Scientist: What surface does this minibinder cover on the VRR-NUC domain protein from Lactobacillaceae?

The target sequence is MFTNPNDSRDTLLHYLYIGIKIEKKSIEKSSKTTVTTVINPDESPIYQRLGRILQMLEKQIETTFVKATHQRGGLCLKFTSPSMAGVPDRLVLLPDGHMGFVEMKAPGKHPRPLQVQRLNQLKQLGYQVFVCDQFDQIGGMLDAIQTA

The 69-residue starting binder is QKNPLAQILEIQENYAKKAGLEPVKYDPSLSAEENFKKYLKVYKKFTKSEFEKNPELVKQALDKMEAIL

Colleague: It covers a largely helical, hydrophobic surface that includes target Y15, L16, I46, I53, L57 and F135, along with the charged R49. All structures and outcomes here come from prediction, with no affinity measured. Mutations are in the binder, and each variant is compared with its parent, the best design so far.

Scientist: What does N3K/A32F/Y43K do?

Colleague: N3 rests against target F135, A32 grazes target P107, G108 and Q134, and Y43 lies against target Y15 and I18. The variant scores below the parent. It has no reliable placement, but losing aromatic packing at 43 may contribute.

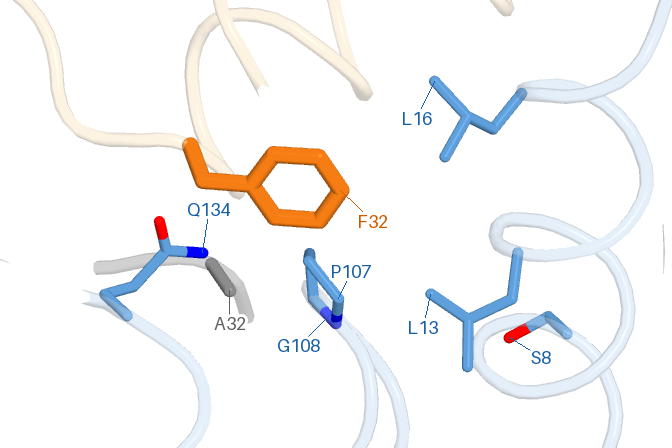
A32F near target P107, G108 and Q134, with the old side chain gray, the new one orange and target residues blue. These views use one predicted model apiece and draw its polar contacts as dashes; some don't hold up in repeat predictions, and the text doesn't count them.

Scientist: And F51Y/L62D/E66D?

Colleague: F51, in helix 3, touches target Y15, I18 and G19. In helix 4, L62 sits among target L16, I46, R49 and L50, while E66 forms a salt bridge with target R49 and touches I53. Computed binding drops sharply. No dependable pose emerges; burying a charge at 62 is one plausible cost.

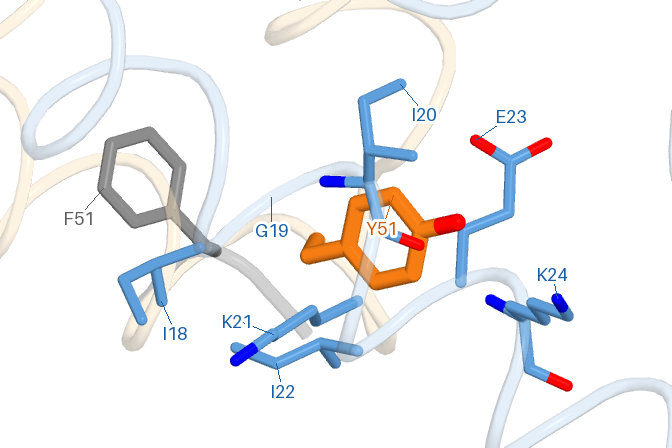
F51Y overlaid on the parent's pose, near target I18 and G19.

Scientist: What about Y26H/K37M/K59M?

Colleague: Loop residue Y26 brushes target Q134, K59 brushes target R49, and K37 has no lasting contact. The variant scores about level with the parent, which stays. In a shifted pose, H26 hydrogen-bonds to target D7 and M59 meets target I46, with no evident net benefit.

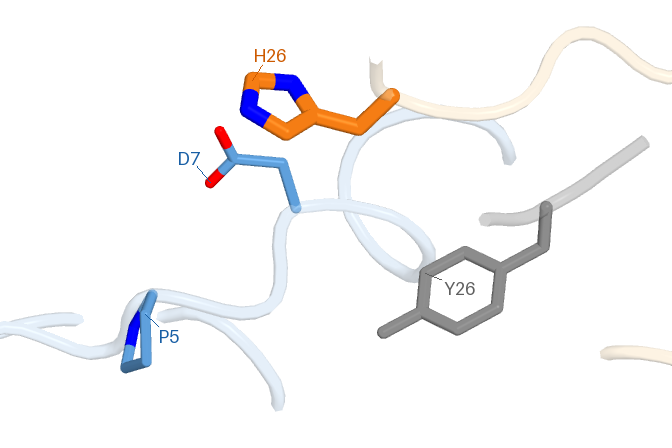
Y26H near target P5 and D7, with the parent overlaid on the new pose.

Scientist: How does F36H/Y39S/L40M fare?

Colleague: All three are in helix 2. F36 contacts target P5, D10 and T11, Y39 contacts target T11, and L40 has no steady partner. Computed binding goes up, making this the parent. The binder shifts: M40 meets target H14, H36 skims target D10 and H14, and S39 has no stable contact. Elsewhere, L5 gains target Q134 and Y26 gains target N6, while V58 loses target L16. Smaller side chains and a flexible methionine may let the helix settle better, though no mutation is isolated.

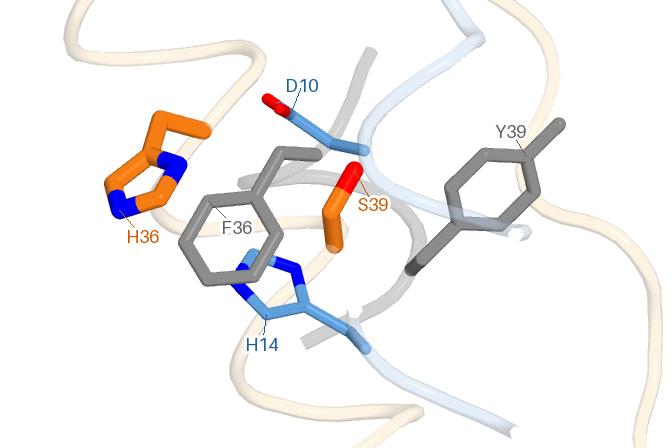
F36H/Y39S near target D10 and H14, with the previous parent overlaid on the new pose.

Scientist: What happens with Y43H/L62F/E66M?

Colleague: Y43 now touches target H14, Y15 and I18, L62 touches target L16, I46 and R49, and E66 still pairs with target R49. The variant underperforms badly in silico. Its placement is uncertain, but methionine cannot keep the salt bridge, and phenylalanine may crowd the leucine's site.

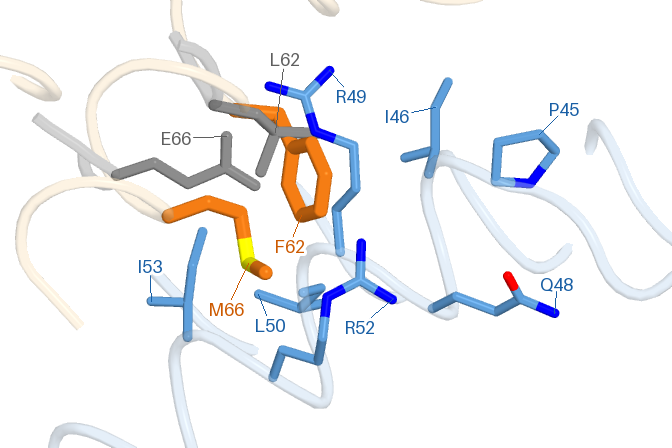
L62F/E66M overlaid on the parent's pose, near target I46, R49 and I53.

Scientist: And A32V/E33S/T47S?

Colleague: In helix 2, A32 grazes target N6 and E33 has no steady partner; loop residue T47 leans on target I22. This variant outperforms the parent in silico and replaces it. In a different pose, V32 and S33 make backbone hydrogen bonds to target D136. S33 adds another hydrogen bond to that aspartate and touches target Q134, while S47 loses contact. A small hydroxyl probably suits this acidic spot better than glutamate, although the three mutations share the result.

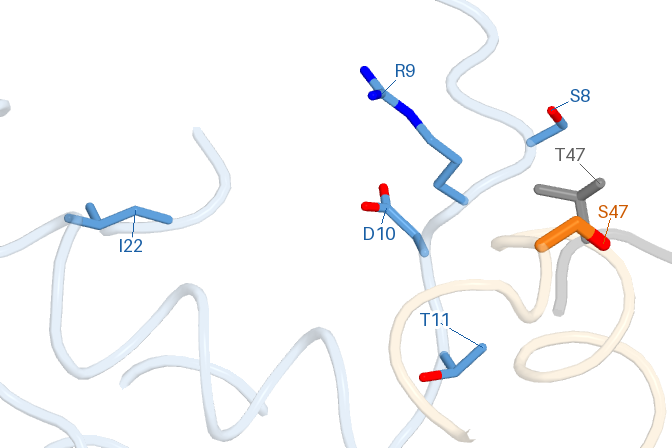
T47S with target S8, R9, D10, T11 and I22.

Scientist: What comes of I8S/F51D/E66G?

Colleague: I8, in helix 1, contacts target L57, F51 now contacts target I46, and E66 holds target R49 and I53. Computed binding falls steeply. There is no trustworthy pose, perhaps because two hydrophobic side chains and a salt bridge disappear together.

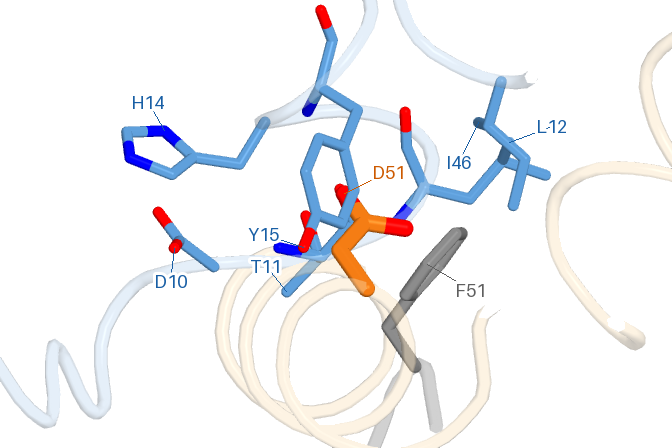
F51D overlaid on the parent's pose, near target Y15 and I46.

Scientist: How about N3W/S33R/S47H?

Colleague: N3 touches target F135, S33 bonds to target D136, and S47 has no regular contact. The variant scores far below the parent. In the shifted pose, W3 touches target T64 and F135, and H47 stays unengaged. R33 keeps the backbone bond to target D136 but loses the other hydrogen bond, suggesting that opposite charge cannot replace serine's fit.

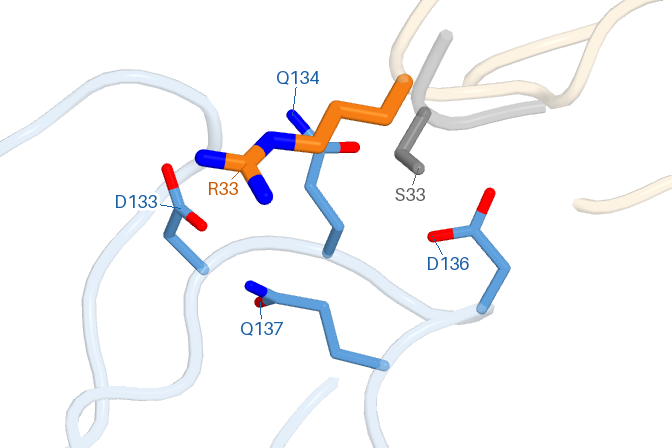
S33R near target Q134 and D136.

Scientist: And N3R/K45Y/K48N?

Colleague: N3 lies against target F135, and neither lysine steadily touches the target. Computed binding goes far down. No reliable pose results, and the contacts leave the cause unclear.

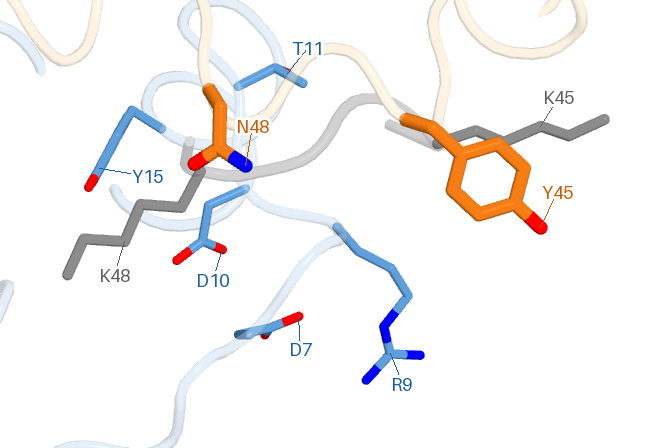
K45Y/K48N overlaid on the parent's pose, near target D7, D10 and Y15.

Scientist: What does K45Q/F46L/L62A do?

Colleague: Only L62 has steady contacts, with target I46, R49 and L50. In silico, the variant underperforms by a wide margin. The pose shifts and A62 reaches only target R49, while Q45 and L46 remain unengaged. Alanine is probably too short to fill this hydrophobic site.

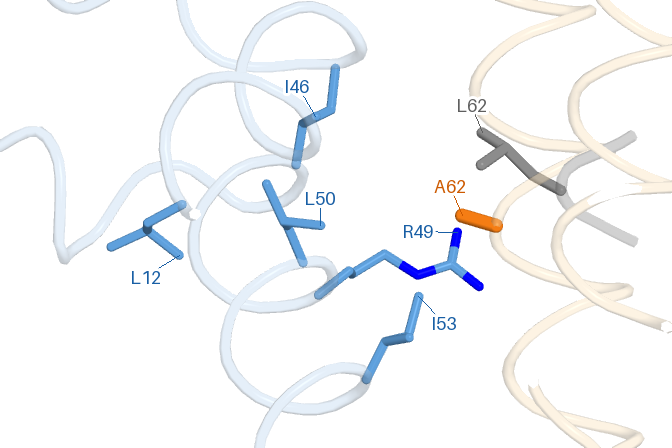
L62A near target I46, R49 and L50.

Scientist: What about V32L/S33H/E66F?

Colleague: V32 and S33 bond to target D136, and E66 pairs with target R49. It scores well below the parent. The binder cannot be placed with confidence, possibly because bulkier residues disturb both polar anchors at once.

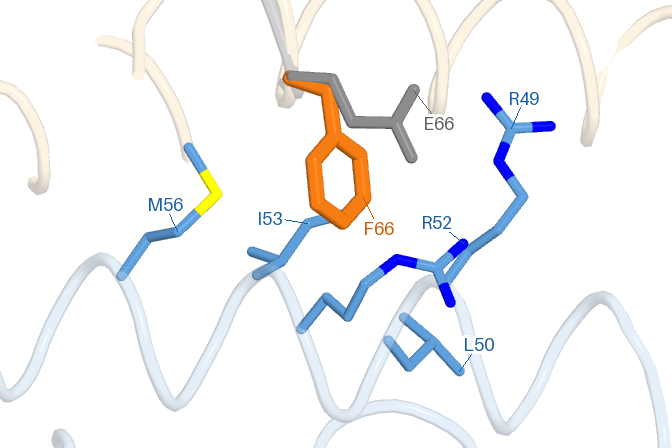
E66F overlaid on the parent's pose, near target R49 and I53.

Scientist: And Q12Y/S47Y/K48N?

Colleague: Q12, in helix 1, just reaches target L16; the others have no steady partners. Computed binding declines heavily. In a different pose, Y12 meets target Y15, Y47 brushes target I22 and N48 remains unengaged. The added rings may favor a poorer overall arrangement.

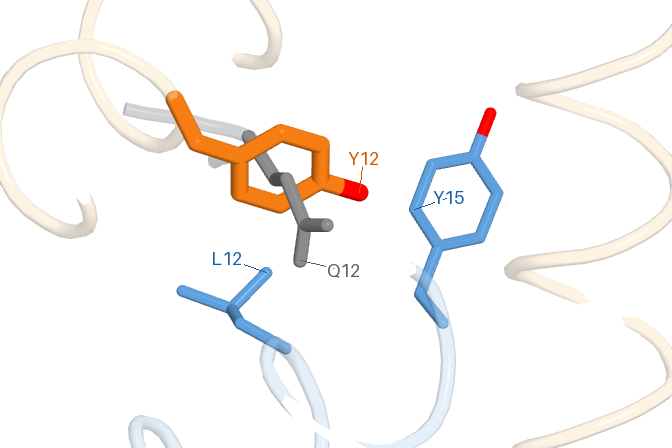
Q12Y near target L12 and Y15, with the parent overlaid on the new pose.

Scientist: How does Y43W/S47H/K48N do?

Colleague: None of these holds a steady contact in this parent. The variant scores far lower. With a shift in pose, W43 meets target H14 and I18, N48 meets target Y17, and L5 and M40 gain target F135 and T11, respectively. However, S33 loses a hydrogen bond to target D136, and L69 loses its backbone bond to target Q60. Those losses may outweigh the extra packing.

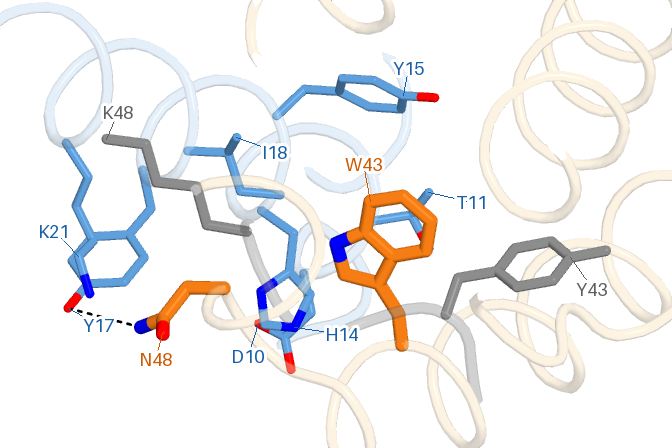
Y43W/K48N near target H14, Y17 and I18.

Scientist: What happens with I8T/S33N/S47T?

Colleague: I8 touches target L57, S33 engages target Q134 and D136, and S47 has no partner. The variant greatly underperforms in silico. Its pose is unresolved; threonine at 8 offers less hydrophobic surface, and asparagine may miss serine's bonding geometry.

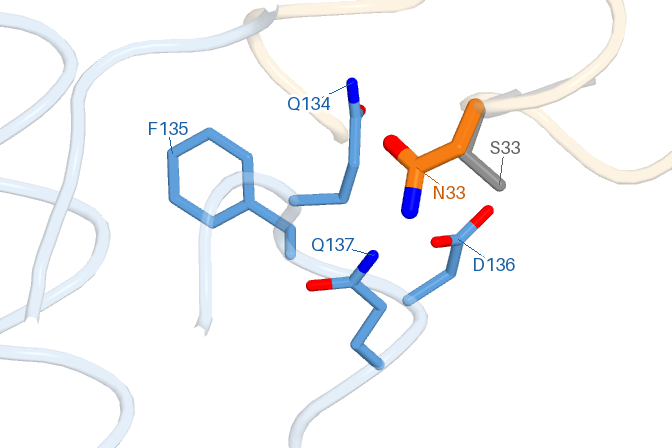
S33N overlaid on the parent's pose, near target Q134 and D136.

Scientist: And S33A/S47T/E66D?

Colleague: S33 bonds to target D136, S47 is unengaged, and E66 spans target R49 and I53. Computed binding goes down. After a shift, A33 touches target Q134 but loses both bonds to D136. D66 keeps the salt bridge but misses target I53. T47 grazes target G19, and L62 gains a backbone bond to target R49. The missing hydroxyl and shorter acid could both matter.

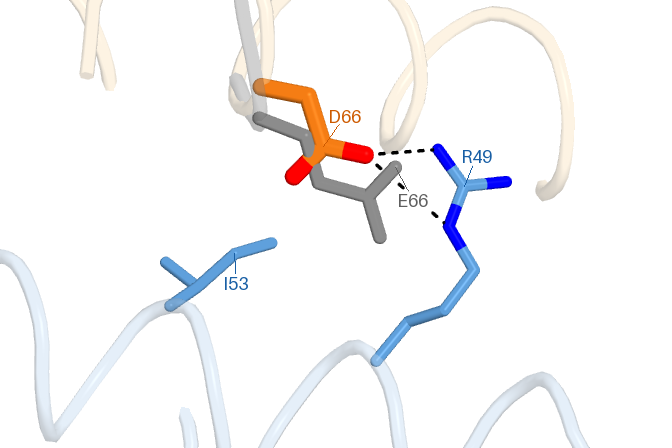
E66D beside target R49 and I53.

Scientist: How about N3D/K45Y/E66L?

Colleague: N3 contacts target F135, K45 has no steady partner, and E66 contacts target R49 and I53. This scores far beneath the parent. No clear pose forms; leucine's inability to pair with arginine may be part of the reason.

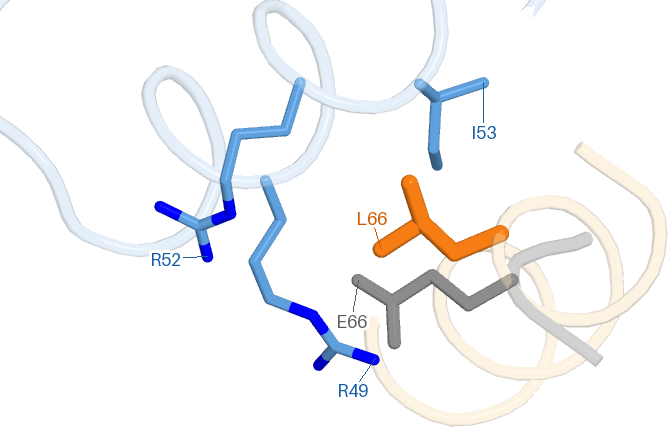
E66L overlaid on the parent's pose, near target R49, R52 and I53.

Scientist: What does N14K/L30I/K64E do?

Colleague: These sit in helix 1, a loop and helix 4, all without steady target contact. The variant scores above the parent and takes its place. The pose shifts, but the new residues also lack steady contacts, so direct interactions do not explain the gain.

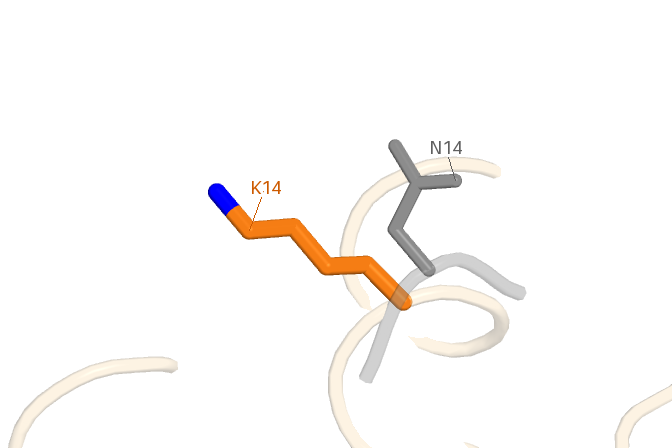
N14K, with no target residue close enough to draw.

Scientist: And Q12Y/D63E/E66R?

Colleague: Q12 now rests on target Y15, and D63 and E66 both form salt bridges with target R49. Computed binding drops a long way. There is no dependable pose, plausibly in part because R66 would repel that arginine.

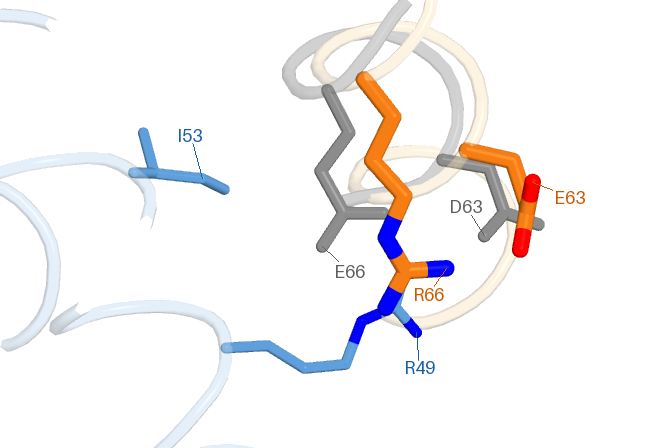
D63E/E66R overlaid on the parent's pose, beside target R49 and I53.

Scientist: Which design comes out best overall?

Colleague: The one carrying F36H/Y39S/L40M, A32V/E33S/T47S and N14K/L30I/K64E. It scores far above the start, with a confidently predicted interface.

Its sequence is QKNPLAQILEIQEKYAKKAGLEPVKYDPSISVSENHKKSMKVYKKFSKSEFEKNPELVKQALDEMEAIL

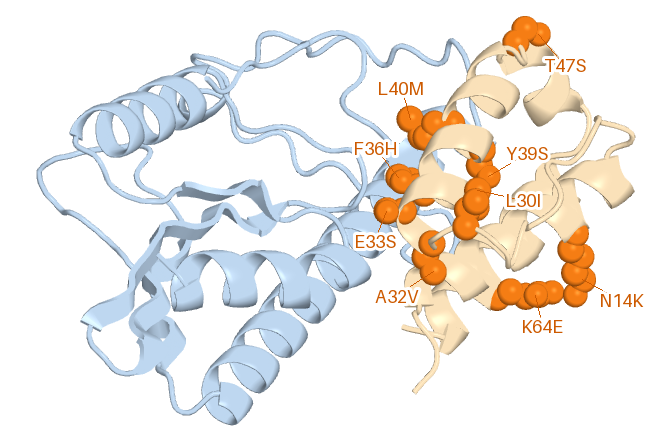
The final complex, with the target pale blue, the binder pale orange and side chains that differ from the start as orange spheres.

Scientist: So what does this target want from a binder?

Colleague: The predictions favor hydrophobic packing held between two polar anchors. At one, binder D63 and E66 pair with target R49, with glutamate long enough to reach target I53 too. At the other, binder V32 and a small hydroxyl-bearing S33 bond to target D136.

For packing, they favor leucine at binder 62 against target L16, I46 and L50, and nonpolar I8, M65 and L69 over the target's I53, M56 and L57 patch. Binder N3 and P4 cover target F135. Binder H36, S39, M40 and Y43 gather around target Y15, with H36 also hydrogen-bonding to target Q134, and aromatic F51 covers target L16 and Y17.

Because the mutations come in groups, individual preferences remain inferences. Still, the predictions argue against replacing binder N3, S33 or E66, making 8 or 51 more polar, changing the size or charge of 62, or adding bulky rings at the expense of existing hydrogen bonds.